# Side-chain replacements in a minibinder against CheY

The target was the chemotaxis protein CheY from *Treponema pallidum*.

Target sequence: MISKQDFPTINDRVPAGQKPNGAPYRVLVVDDSMFVSKQIGQILTSEGYEVADTAVDGVDGVEKYKAMSPGVDLVTMDITMPKMDGITALEKILEFDKNAKVVIISALGKEELVKKALLLGAKNYIVKPLDRKKVLERIASVLK

Starting binder sequence: MKKLLKKLLRRLREILEDMKIMIRILKKKGKASPERIKRIVEFFAEQAEREIKKFLEEMKREKKQ

A model of the two together, with the target as the first chain:
């Protein structure tokens, strides 16, 4: 069915998105763009992560994090969203759960927002455009 | 050539000072874990890399002219 004879080792390795017990890490994706949310979701599921839910703005993201806690292992958070921007959502999630693992996603040219997020306690950052390798690397580094 | 190099050096110094300020803020608040320092250093290293790339591209343009 599928010809993978050049790279057979893919079948031997545990996907980065799985915990040692085989259950997937569960990710909440917060982004106001359906295209970006789908892109992140496809990258994550390709490595065995589970997208627990998606949220369309900061208010939605905070509410869903709280409702699913402690069932969310990581949040990806766009820092420029309508209604409640990603910085505000980051603050509220960390107020609720000081151990929350939030990886912010930023447009190029928003370095001051990335600095602020890192000072507030974001665990990592990703700059658009989204590169599959970089996204997975930065997320895995937070989950070890 | 001289103008471009002076601009790069100024930008790199600004990046370094910003990084040092952020690390000092975290240290003063008792929040400067190795993991947080690593993320800050990585962020500023990427900014410096972008400035160096801009400089190299500008040098290529001046060489062709």
């Amino acid at each position: 069915m599928i010809s993978k004879q050049d790279f057979p080792t893919i079948n031997d390795r545990v996907p980065a998105g799985q915990k040692p017990n085989g259950a997937p890490y569960r990710v909440l994706v917060v982004d106001d763009s359906m295209f970006v949310s789908k892109q992140i979701g496809q990258i994550l599921t390709s490595e065995g992560y589970e997208v627990a839910d998606t949220a369309v703005d900061g208010v939605d993201g905070v509410e869903k994090y709280k409702a699913m806690s402690p069932g969310v292992d990581l949040v990806t958070m766009d820092i420029t969203m309508p209604k409640m921007d990603g910085i505000t959502a980051l603050e509220k999630i960390l107020e609720f759960d000081k151990n929350a693992k939030v990886v912010i996603i930023s447009a190029l040219g928003k370095e001051e927002l990335v600095k602020k997020a890192l000072l507030l306690g974001a665990k990592n950052y990703i700059v658009k455009p989204l590169d599959r390798k970089k996204v997975l690397e930065r997320i895995a580094s937070v989950l070890k | 050539m001289k103008k471009l190099l002076k601009k790069l050096l100024r930008r790199l110094r600004e990046i370094l000072e910003d990084m040092k300020i952020m690390i000092r803020i975290l240290k003063k608040k008792g929040k400067a874990s190795p993991e947080r320092i690593k993320r800050i250093v990585e962020f500023f290293a990427e900014q410096a890399e972008r400035e160096i790339k801009k400089f190299l591209e500008e040098m290529k343009r001046e060489k062709k002219q």

All structures and binding outcomes here were predicted by computation, with no affinity measurements behind them.

## Round 1: leucine in place of Arg39

This replacement in the binder's second helix was predicted to strengthen binding. Arginine had hydrogen-bonded to the target's Ser141 and Lys123 backbone while resting against Asn124. Leucine gave up those bonds but lay against both Asn124 and Tyr125 on a target strand, and binder Ile40 gained contact with target Leu118. A compact nonpolar side chain may have suited this surface because it costs less to remove from water than a charged one. The variant became the baseline, the design on which further replacements were made.

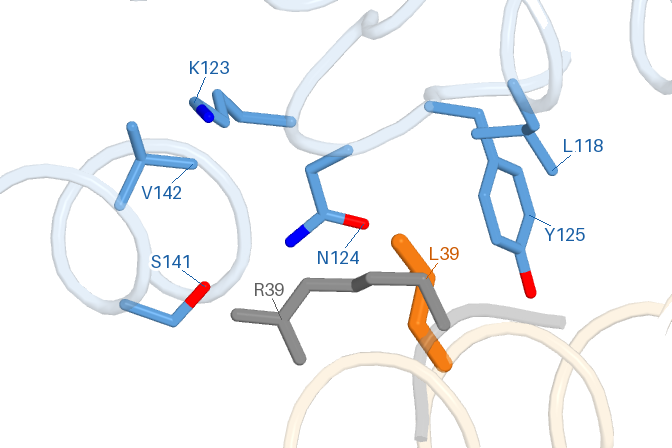
Leucine (orange) in place of Arg39 (gray), with target residues in blue, including Lys123, Asn124 and Tyr125. Here and below, any dashes link polar atoms that lie close in one sampled model; the text counts only contacts that most of the models share.

## Round 2: valine in place of Leu26, tryptophan in place of Arg36, valine in place of Phe43

The modelled interaction became much weaker, and the baseline was kept. In the binder's first helix, Val26 scarcely reached target Leu119, which leucine had covered. In the second, Trp36 traded hydrogen bonds to the target backbone for nonpolar contact, and Val43 lost phenylalanine's contact with target Leu118. The smaller side chains probably left the target's leucine patch poorly covered, although no single replacement could be blamed.

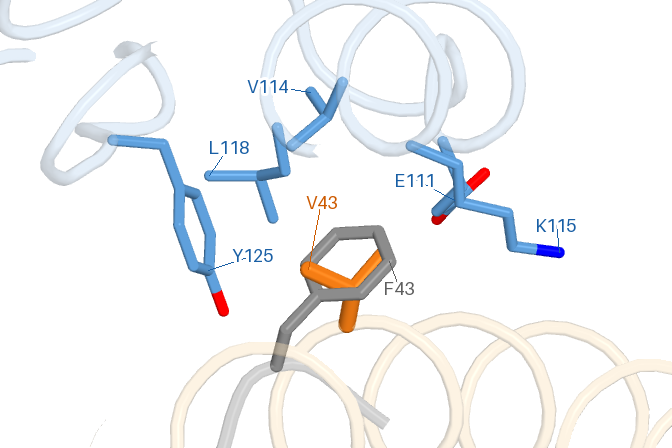
Valine in place of Phe43, beside target Glu111, Val114, Lys115, Leu118 and Tyr125.

## Round 3: lysine in place of Leu16, glutamine in place of Arg36, valine in place of Ile52

Predicted binding was essentially unchanged, so the baseline stood. Binder positions 16 and 52 had no lasting target contact before or after. Gln36 kept arginine's hydrogen bond to the backbone of target Leu118 but lost the bond to Ala122, suggesting that a neutral donor could serve here.

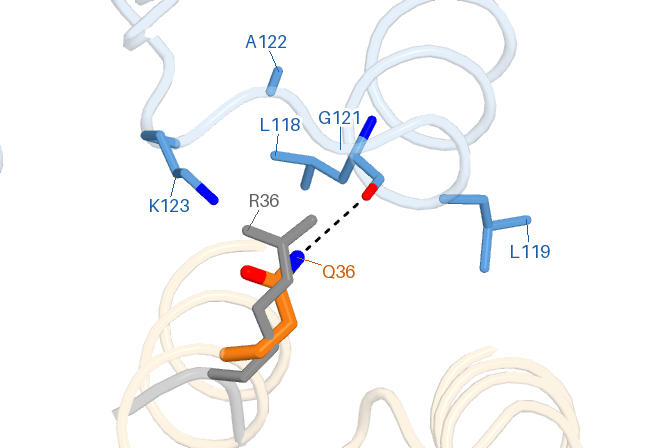
Glutamine in place of Arg36, near target Leu118, Leu119 and Ala122.

## Round 4: tryptophan in place of Leu26, asparagine in place of Lys29, glutamine in place of Arg36

Together these replacements were predicted to destabilize the complex greatly, and none was retained. Binder Trp26 spread across target Leu118 and Leu119, while Asn29 lost lysine's faint contact with Leu119. This time Gln36 had no steady hold on the target, and binder Ile40 also parted from Leu118. Since glutamine had been tolerated in round 3, its effect may have depended on its neighbors.

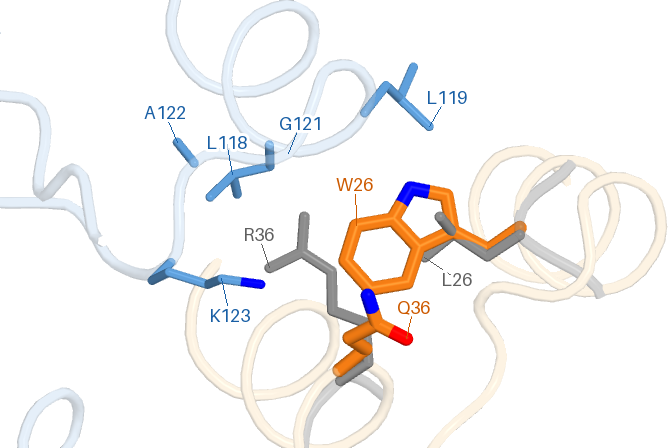
Glutamine in place of Arg36 and tryptophan in place of Leu26, around target Leu118, Leu119 and Ala122.

## Round 5: glutamate in place of Ile21, isoleucine in place of Lys27, arginine in place of Leu39

This set was predicted to diminish binding and was dropped. Positions 21 and 27 in the binder's first helix stayed out of contact. Arg39 recovered its hydrogen bonds to target Lys123 and Ser141 and bonded to Asn124, but no longer lay against Tyr125. As in round 1, polar bonds here seemed worth less than leucine's fit.

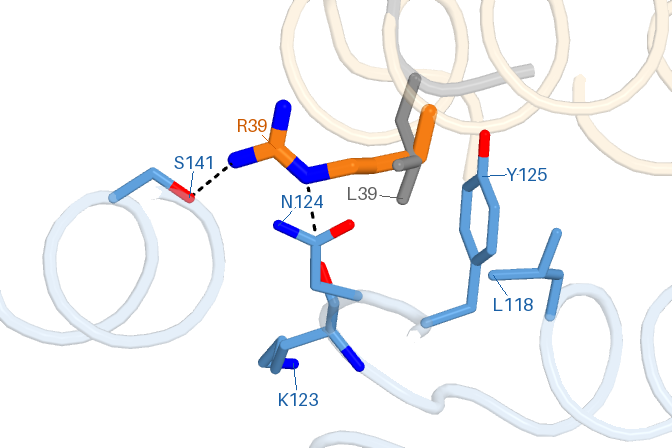
Arginine in place of Leu39, with target Lys123, Asn124, Tyr125 and Ser141.

## Round 6: tryptophan in place of Leu26

Alone, this replacement left the modelled interaction about as strong, and the baseline remained. Tryptophan preserved contact with target Leu119 and reached Gly121, while binder Met22 lost its own contact with Leu119. The large ring was therefore tolerated, which pointed to Asn29 or the combination of replacements as the source of the loss in round 4.

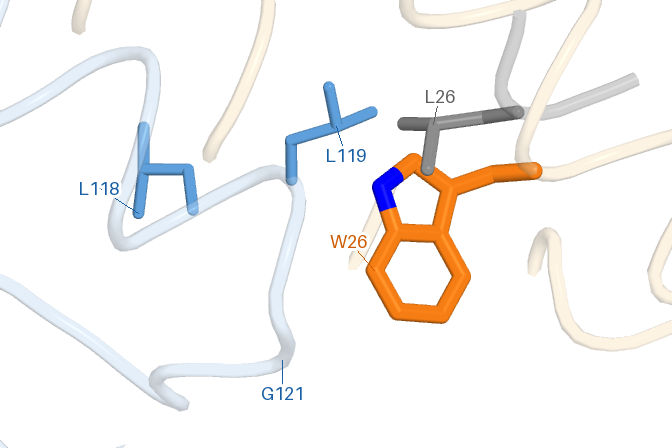
Tryptophan in place of Leu26, beside target Leu118, Leu119 and Gly121.

## Round 7: threonine in place of Asp18

No appreciable change in binding was predicted, and the baseline held. In the binder's first helix, aspartate had formed a salt bridge with target Lys115 but also sat near the negatively charged Glu112. Threonine simply leaned against Lys115. Losing an attraction and a repulsion together may have balanced out.

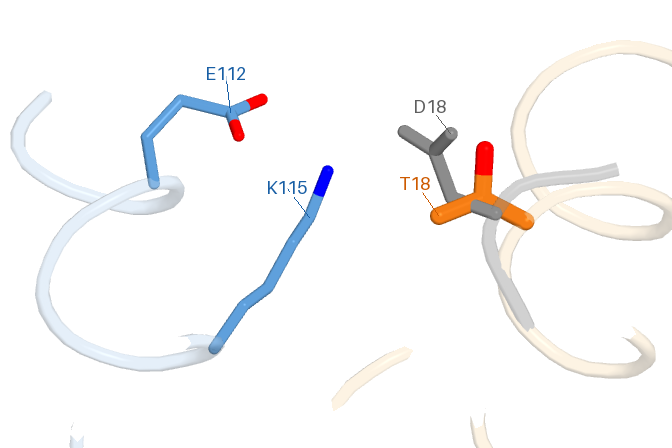
Threonine in place of Asp18, near target Glu112 and Lys115.

## Round 8: threonine in place of Asp18, alanine in place of Phe44

The pair was predicted to stabilize the complex and entered the baseline. Thr18 again exchanged charge interactions for simple contact with target Lys115, while Ala44, in the second helix, lost phenylalanine's contact with that lysine. Because threonine alone had been neutral, the gain was attributable to alanine, at least alongside Thr18.

Removing the ring may have let the helix settle differently against the target strand: binder Leu39 now reached Lys123, and binder Glu42 gained a backbone hydrogen bond with Tyr125.

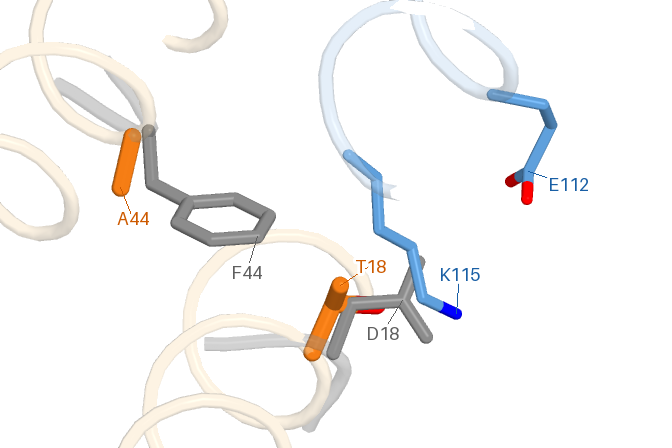
Threonine in place of Asp18 and alanine in place of Phe44, with target Glu112 and Lys115.

## Round 9: aspartate in place of Thr18, arginine in place of Lys28, aspartate in place of Glu46

The modelled interaction grew stronger, and all three replacements were carried forward. Binder Asp18 regained its salt bridge with target Lys115, despite the nearby Glu112, and position 28 remained off the interface. In the second helix, Asp46 kept glutamate's hydrogen bond to target Tyr125 and salt bridge with Arg138, though it no longer nestled against the tyrosine. A shorter acid may have sacrificed less flexibility to make the same bonds, but its contribution was not isolated.

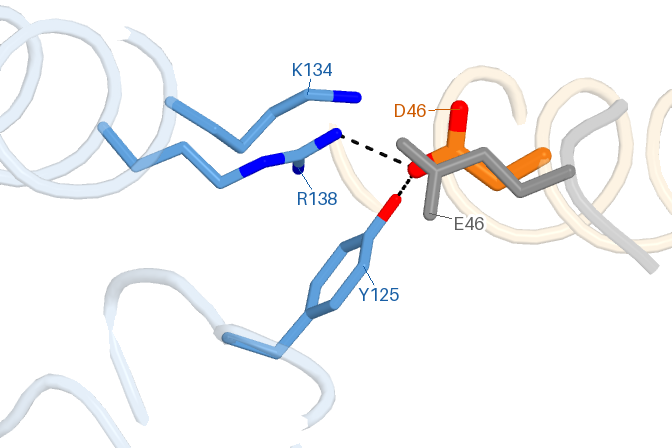
Aspartate in place of Glu46, near target Tyr125, Lys134 and Arg138.

## Round 10: tryptophan in place of Met22, methionine in place of Leu39, isoleucine in place of Phe43

Binding was predicted to weaken sharply, so the baseline was retained. In the first helix, Trp22 reached target Lys116 but lost Leu118. Binder Met39 lost target Lys123, and Ile43 lost both contact with target Leu118 and the backbone hydrogen bond with Tyr125. All the newcomers were hydrophobic, suggesting that shape mattered as well as nonpolar character.

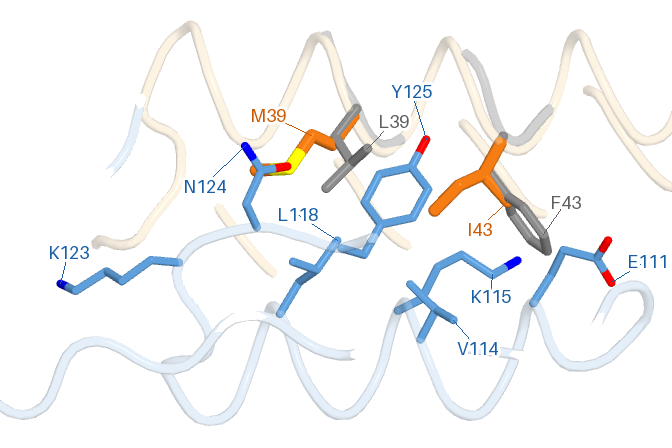
Isoleucine in place of Phe43 and methionine in place of Leu39, with the old binder overlaid on the new pose near target Leu118, Lys123 and Tyr125.

## Round 11: alanine in place of Ile25, tryptophan in place of Leu39

These replacements were predicted to diminish binding greatly and were discarded. Ala25, in the first helix, only grazed target Leu119, against which isoleucine had rested. Binder Trp39 left target Leu118 and Tyr125 and extended to Ser141 and Val142. One side chain was plausibly too small for its site and the other too large, though their effects could not be separated.

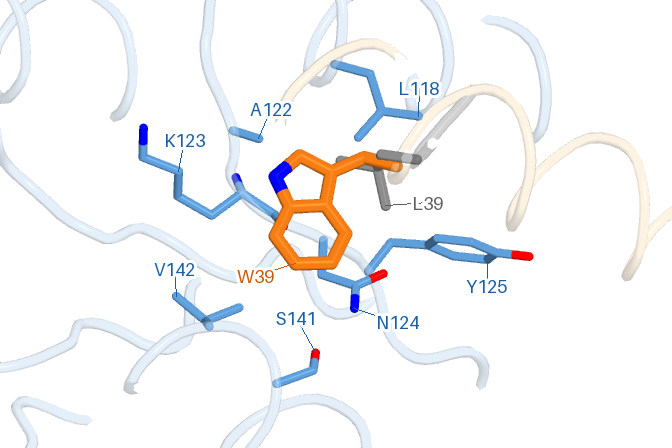
Tryptophan in place of Leu39, among target Lys123, Asn124, Tyr125, Ser141 and Val142.

## Round 12: leucine in place of Arg36, methionine in place of Leu39, tyrosine in place of Phe43

A large destabilization of the complex was predicted, leaving the baseline intact. The original second-helix residues had all engaged target Leu118 and its surroundings. The variant could not be placed reliably on CheY, so its contacts offered no explanation. Chemically, leucine could not supply arginine's side-chain hydrogen bonds, and tyrosine added a hydroxyl that might have been costly to bury.

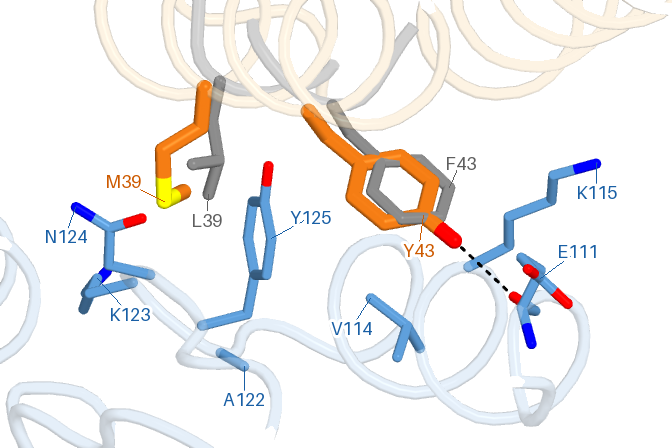
Tyrosine in place of Phe43 and methionine in place of Leu39, with target Val114, Lys115, Asn124 and Tyr125.

## Round 13: tyrosine in place of Glu42

The computed binding strength stayed about level, and glutamate was kept. Tyr42, in the binder's second helix, merely brushed target Tyr125, and the backbone hydrogen bond to that residue disappeared. Binder Arg50 also lost its salt bridge with target Glu111 while gaining contact with Val127. Neither lost bond appeared indispensable.

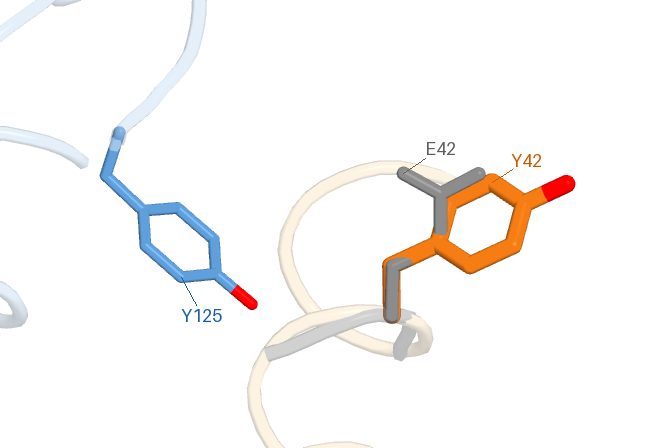
Tyrosine in place of Glu42, beside target Tyr125.

## Round 14: glutamate in place of Ile25, arginine in place of Leu39

The modelled interaction weakened, and the pair was set aside. Binder Glu25 still touched target Leu119, but brought a charge to a nonpolar surface. Arg39 exchanged contact with target Leu118 and Tyr125 for hydrogen bonds to Lys123 and Ser141. Either could have contributed, and the result agreed with the earlier preference for Leu39.

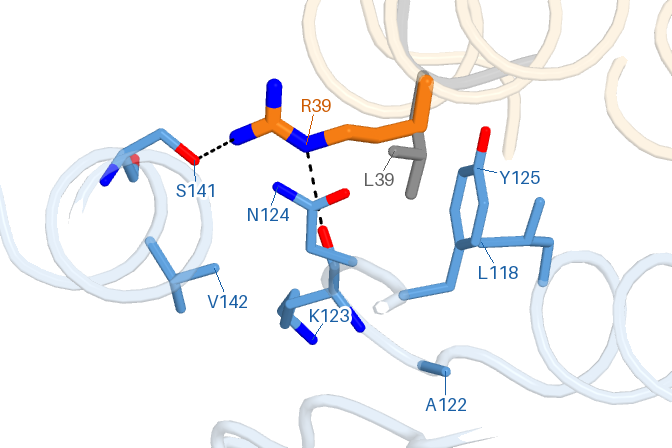
Arginine in place of Leu39, near target Leu118, Lys123, Tyr125 and Ser141.

## Round 15: valine in place of Ile40, lysine in place of Leu56

These second-helix replacements were predicted to weaken binding slightly and were not adopted. Neither position touched the target consistently in the baseline or the variant. Bonds from binder Glu42 and Arg50 to target Tyr125 and Glu111 lapsed, but they had also done so without penalty in round 13, so the contacts left this small decline unexplained.

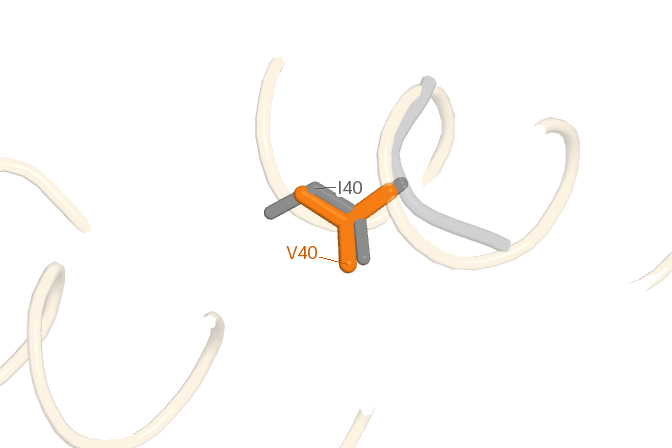
Valine in place of Ile40, with no target residue near enough to be drawn.

## Round 16: threonine in place of Ala44, glutamate in place of Lys54

The predicted stability of the complex hardly moved, and the baseline stayed. Both second-helix positions remained clear of the target, although binder Glu42 lost its backbone hydrogen bond with target Tyr125. Position 44 apparently had room for a side chain a little larger than alanine.

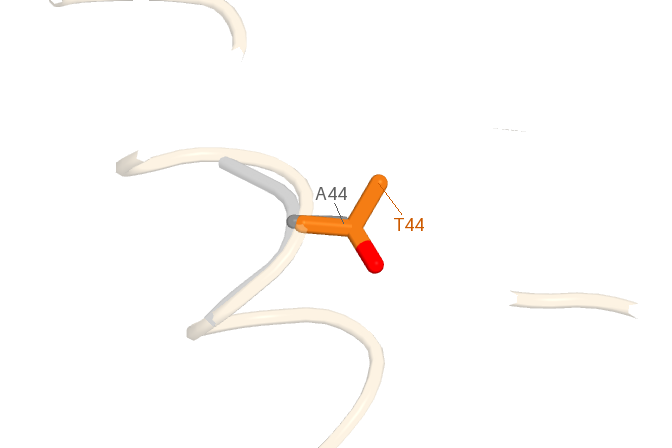
Threonine in place of Ala44, with no target residue within drawing range.

## Round 17: glycine in place of Asp18, phenylalanine in place of Met22, glutamate in place of Phe43

This combination was predicted to destabilize the complex severely and was rejected. All three original residues had touched target Lys115, but the variant had no dependable bound arrangement from which to read new contacts. Glycine may have loosened the first helix, and glutamate was probably a poor substitute for a ring lying against target Val114 and Leu118.

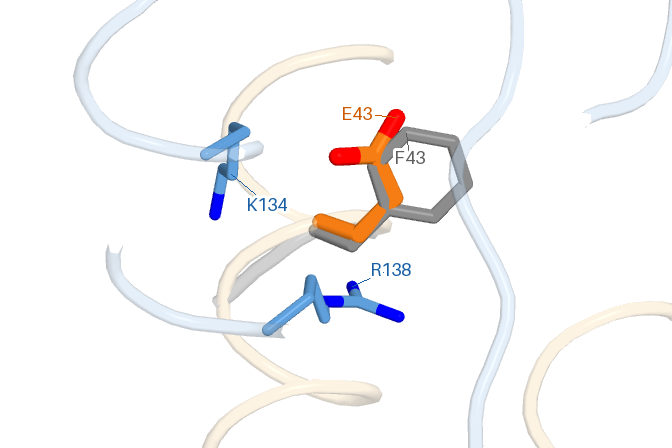
Glutamate in place of Phe43, with the old binder overlaid on the new pose and target Lys134 and Arg138 shown.

## Round 18: threonine in place of Ser33, histidine in place of Ala44, glutamate in place of Asp46

Binding was predicted to diminish, so the baseline continued. Position 33, in the binder's loop, stayed away from the target. His44 skimmed target Lys115, which alanine had not reached, and binder Met22 lost target Leu118. Glu46 kept aspartate's bonds, adding closer contact with target Tyr125 and a salt bridge with Lys134. The decline despite these additions fitted rounds 8 and 9, suggesting that shorter side chains suited one or both of positions 44 and 46.

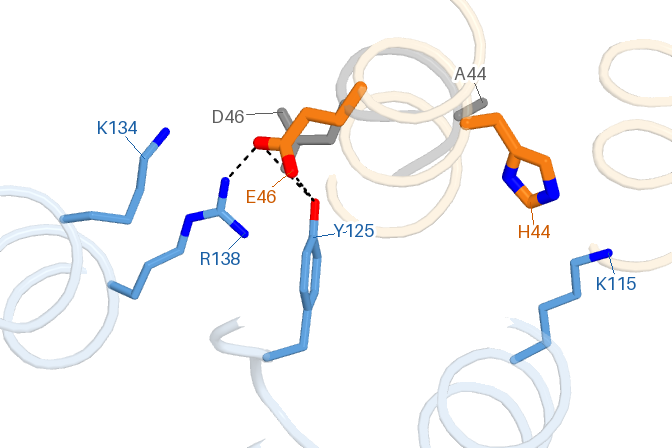
Glutamate in place of Asp46 and histidine in place of Ala44, near target Lys115, Tyr125, Lys134 and Arg138.

## Round 19: glutamate in place of Lys31, threonine in place of Gln47, arginine in place of Lys60

These replacements were predicted to boost binding slightly and joined the baseline. Binder positions 31, in the loop, and 60, in the second helix, had no persistent target contact before or after. Thr47 retained little of glutamine's contact with target Glu111, and binder Arg50 lost its salt bridge to the same residue. The contacts did not account for the small gain.

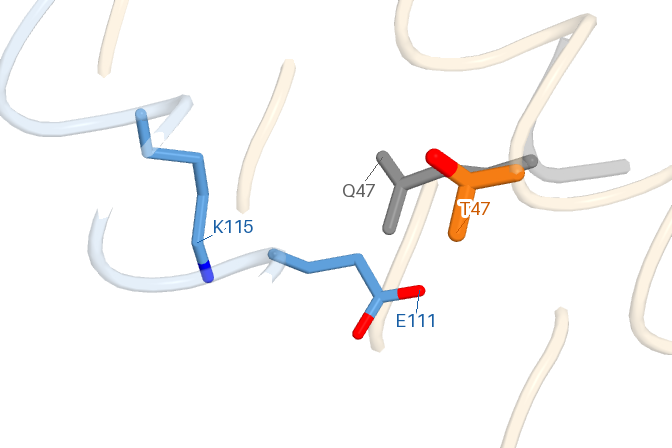
Threonine in place of Gln47, beside target Glu111 and Lys115.

## The final design

The round 19 variant was the best overall, with a confidently modelled interface and much stronger predicted binding than the start. It differed from the starting binder in carrying Arg28, Glu31, Leu39, Ala44, Asp46, Thr47 and Arg60.

Final binder sequence: MKKLLKKLLRRLREILEDMKIMIRILKRKGEASPERIKLIVEFAADTAEREIKKFLEEMRREKKQ

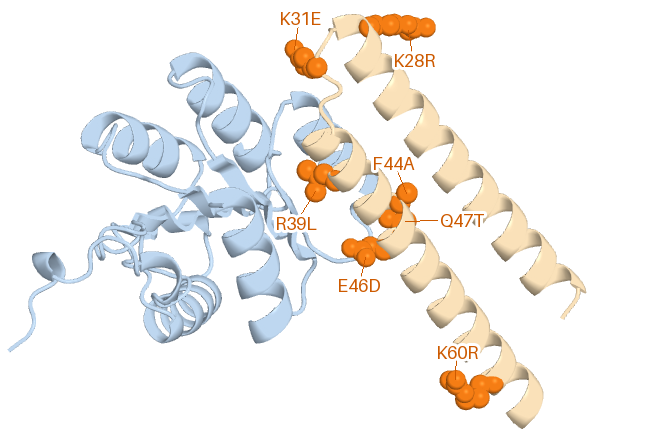
The whole final complex, with the target pale blue, the binder pale orange and side chains that differ from the start as orange spheres.

## What CheY wanted from a binder

The predictions favored a closely fitted nonpolar surface spanning the target's helical Val114, Lys115, Leu118 and Leu119 and its strand residues Asn124 and Tyr125. On the binder, this meant leucine at 39 and phenylalanine at 43, supported by Met22, Ile25 and Leu26. The case for Leu39 over arginine was the most direct. Every variant lacking Phe43 had far weaker predicted binding, although each carried other replacements too.

Around that center, the favored designs had a hydrogen-bond donor at binder position 36 for the target's Leu118 backbone, and a short acid at 46 for target Tyr125 and Arg138. Binder position 18 accepted aspartate or threonine beside target Lys115, and position 44 did best when small.

The predictions argued for avoiding arginine at binder position 39 and a bulky ring at 44. Less directly, from combined replacements, they also disfavored tryptophan at 39, a small or charged residue at 25, and changes that uncovered the target's leucine patch. Extra hydrogen bonds or salt bridges did not reliably improve modelled binding when they came at the expense of that nonpolar fit.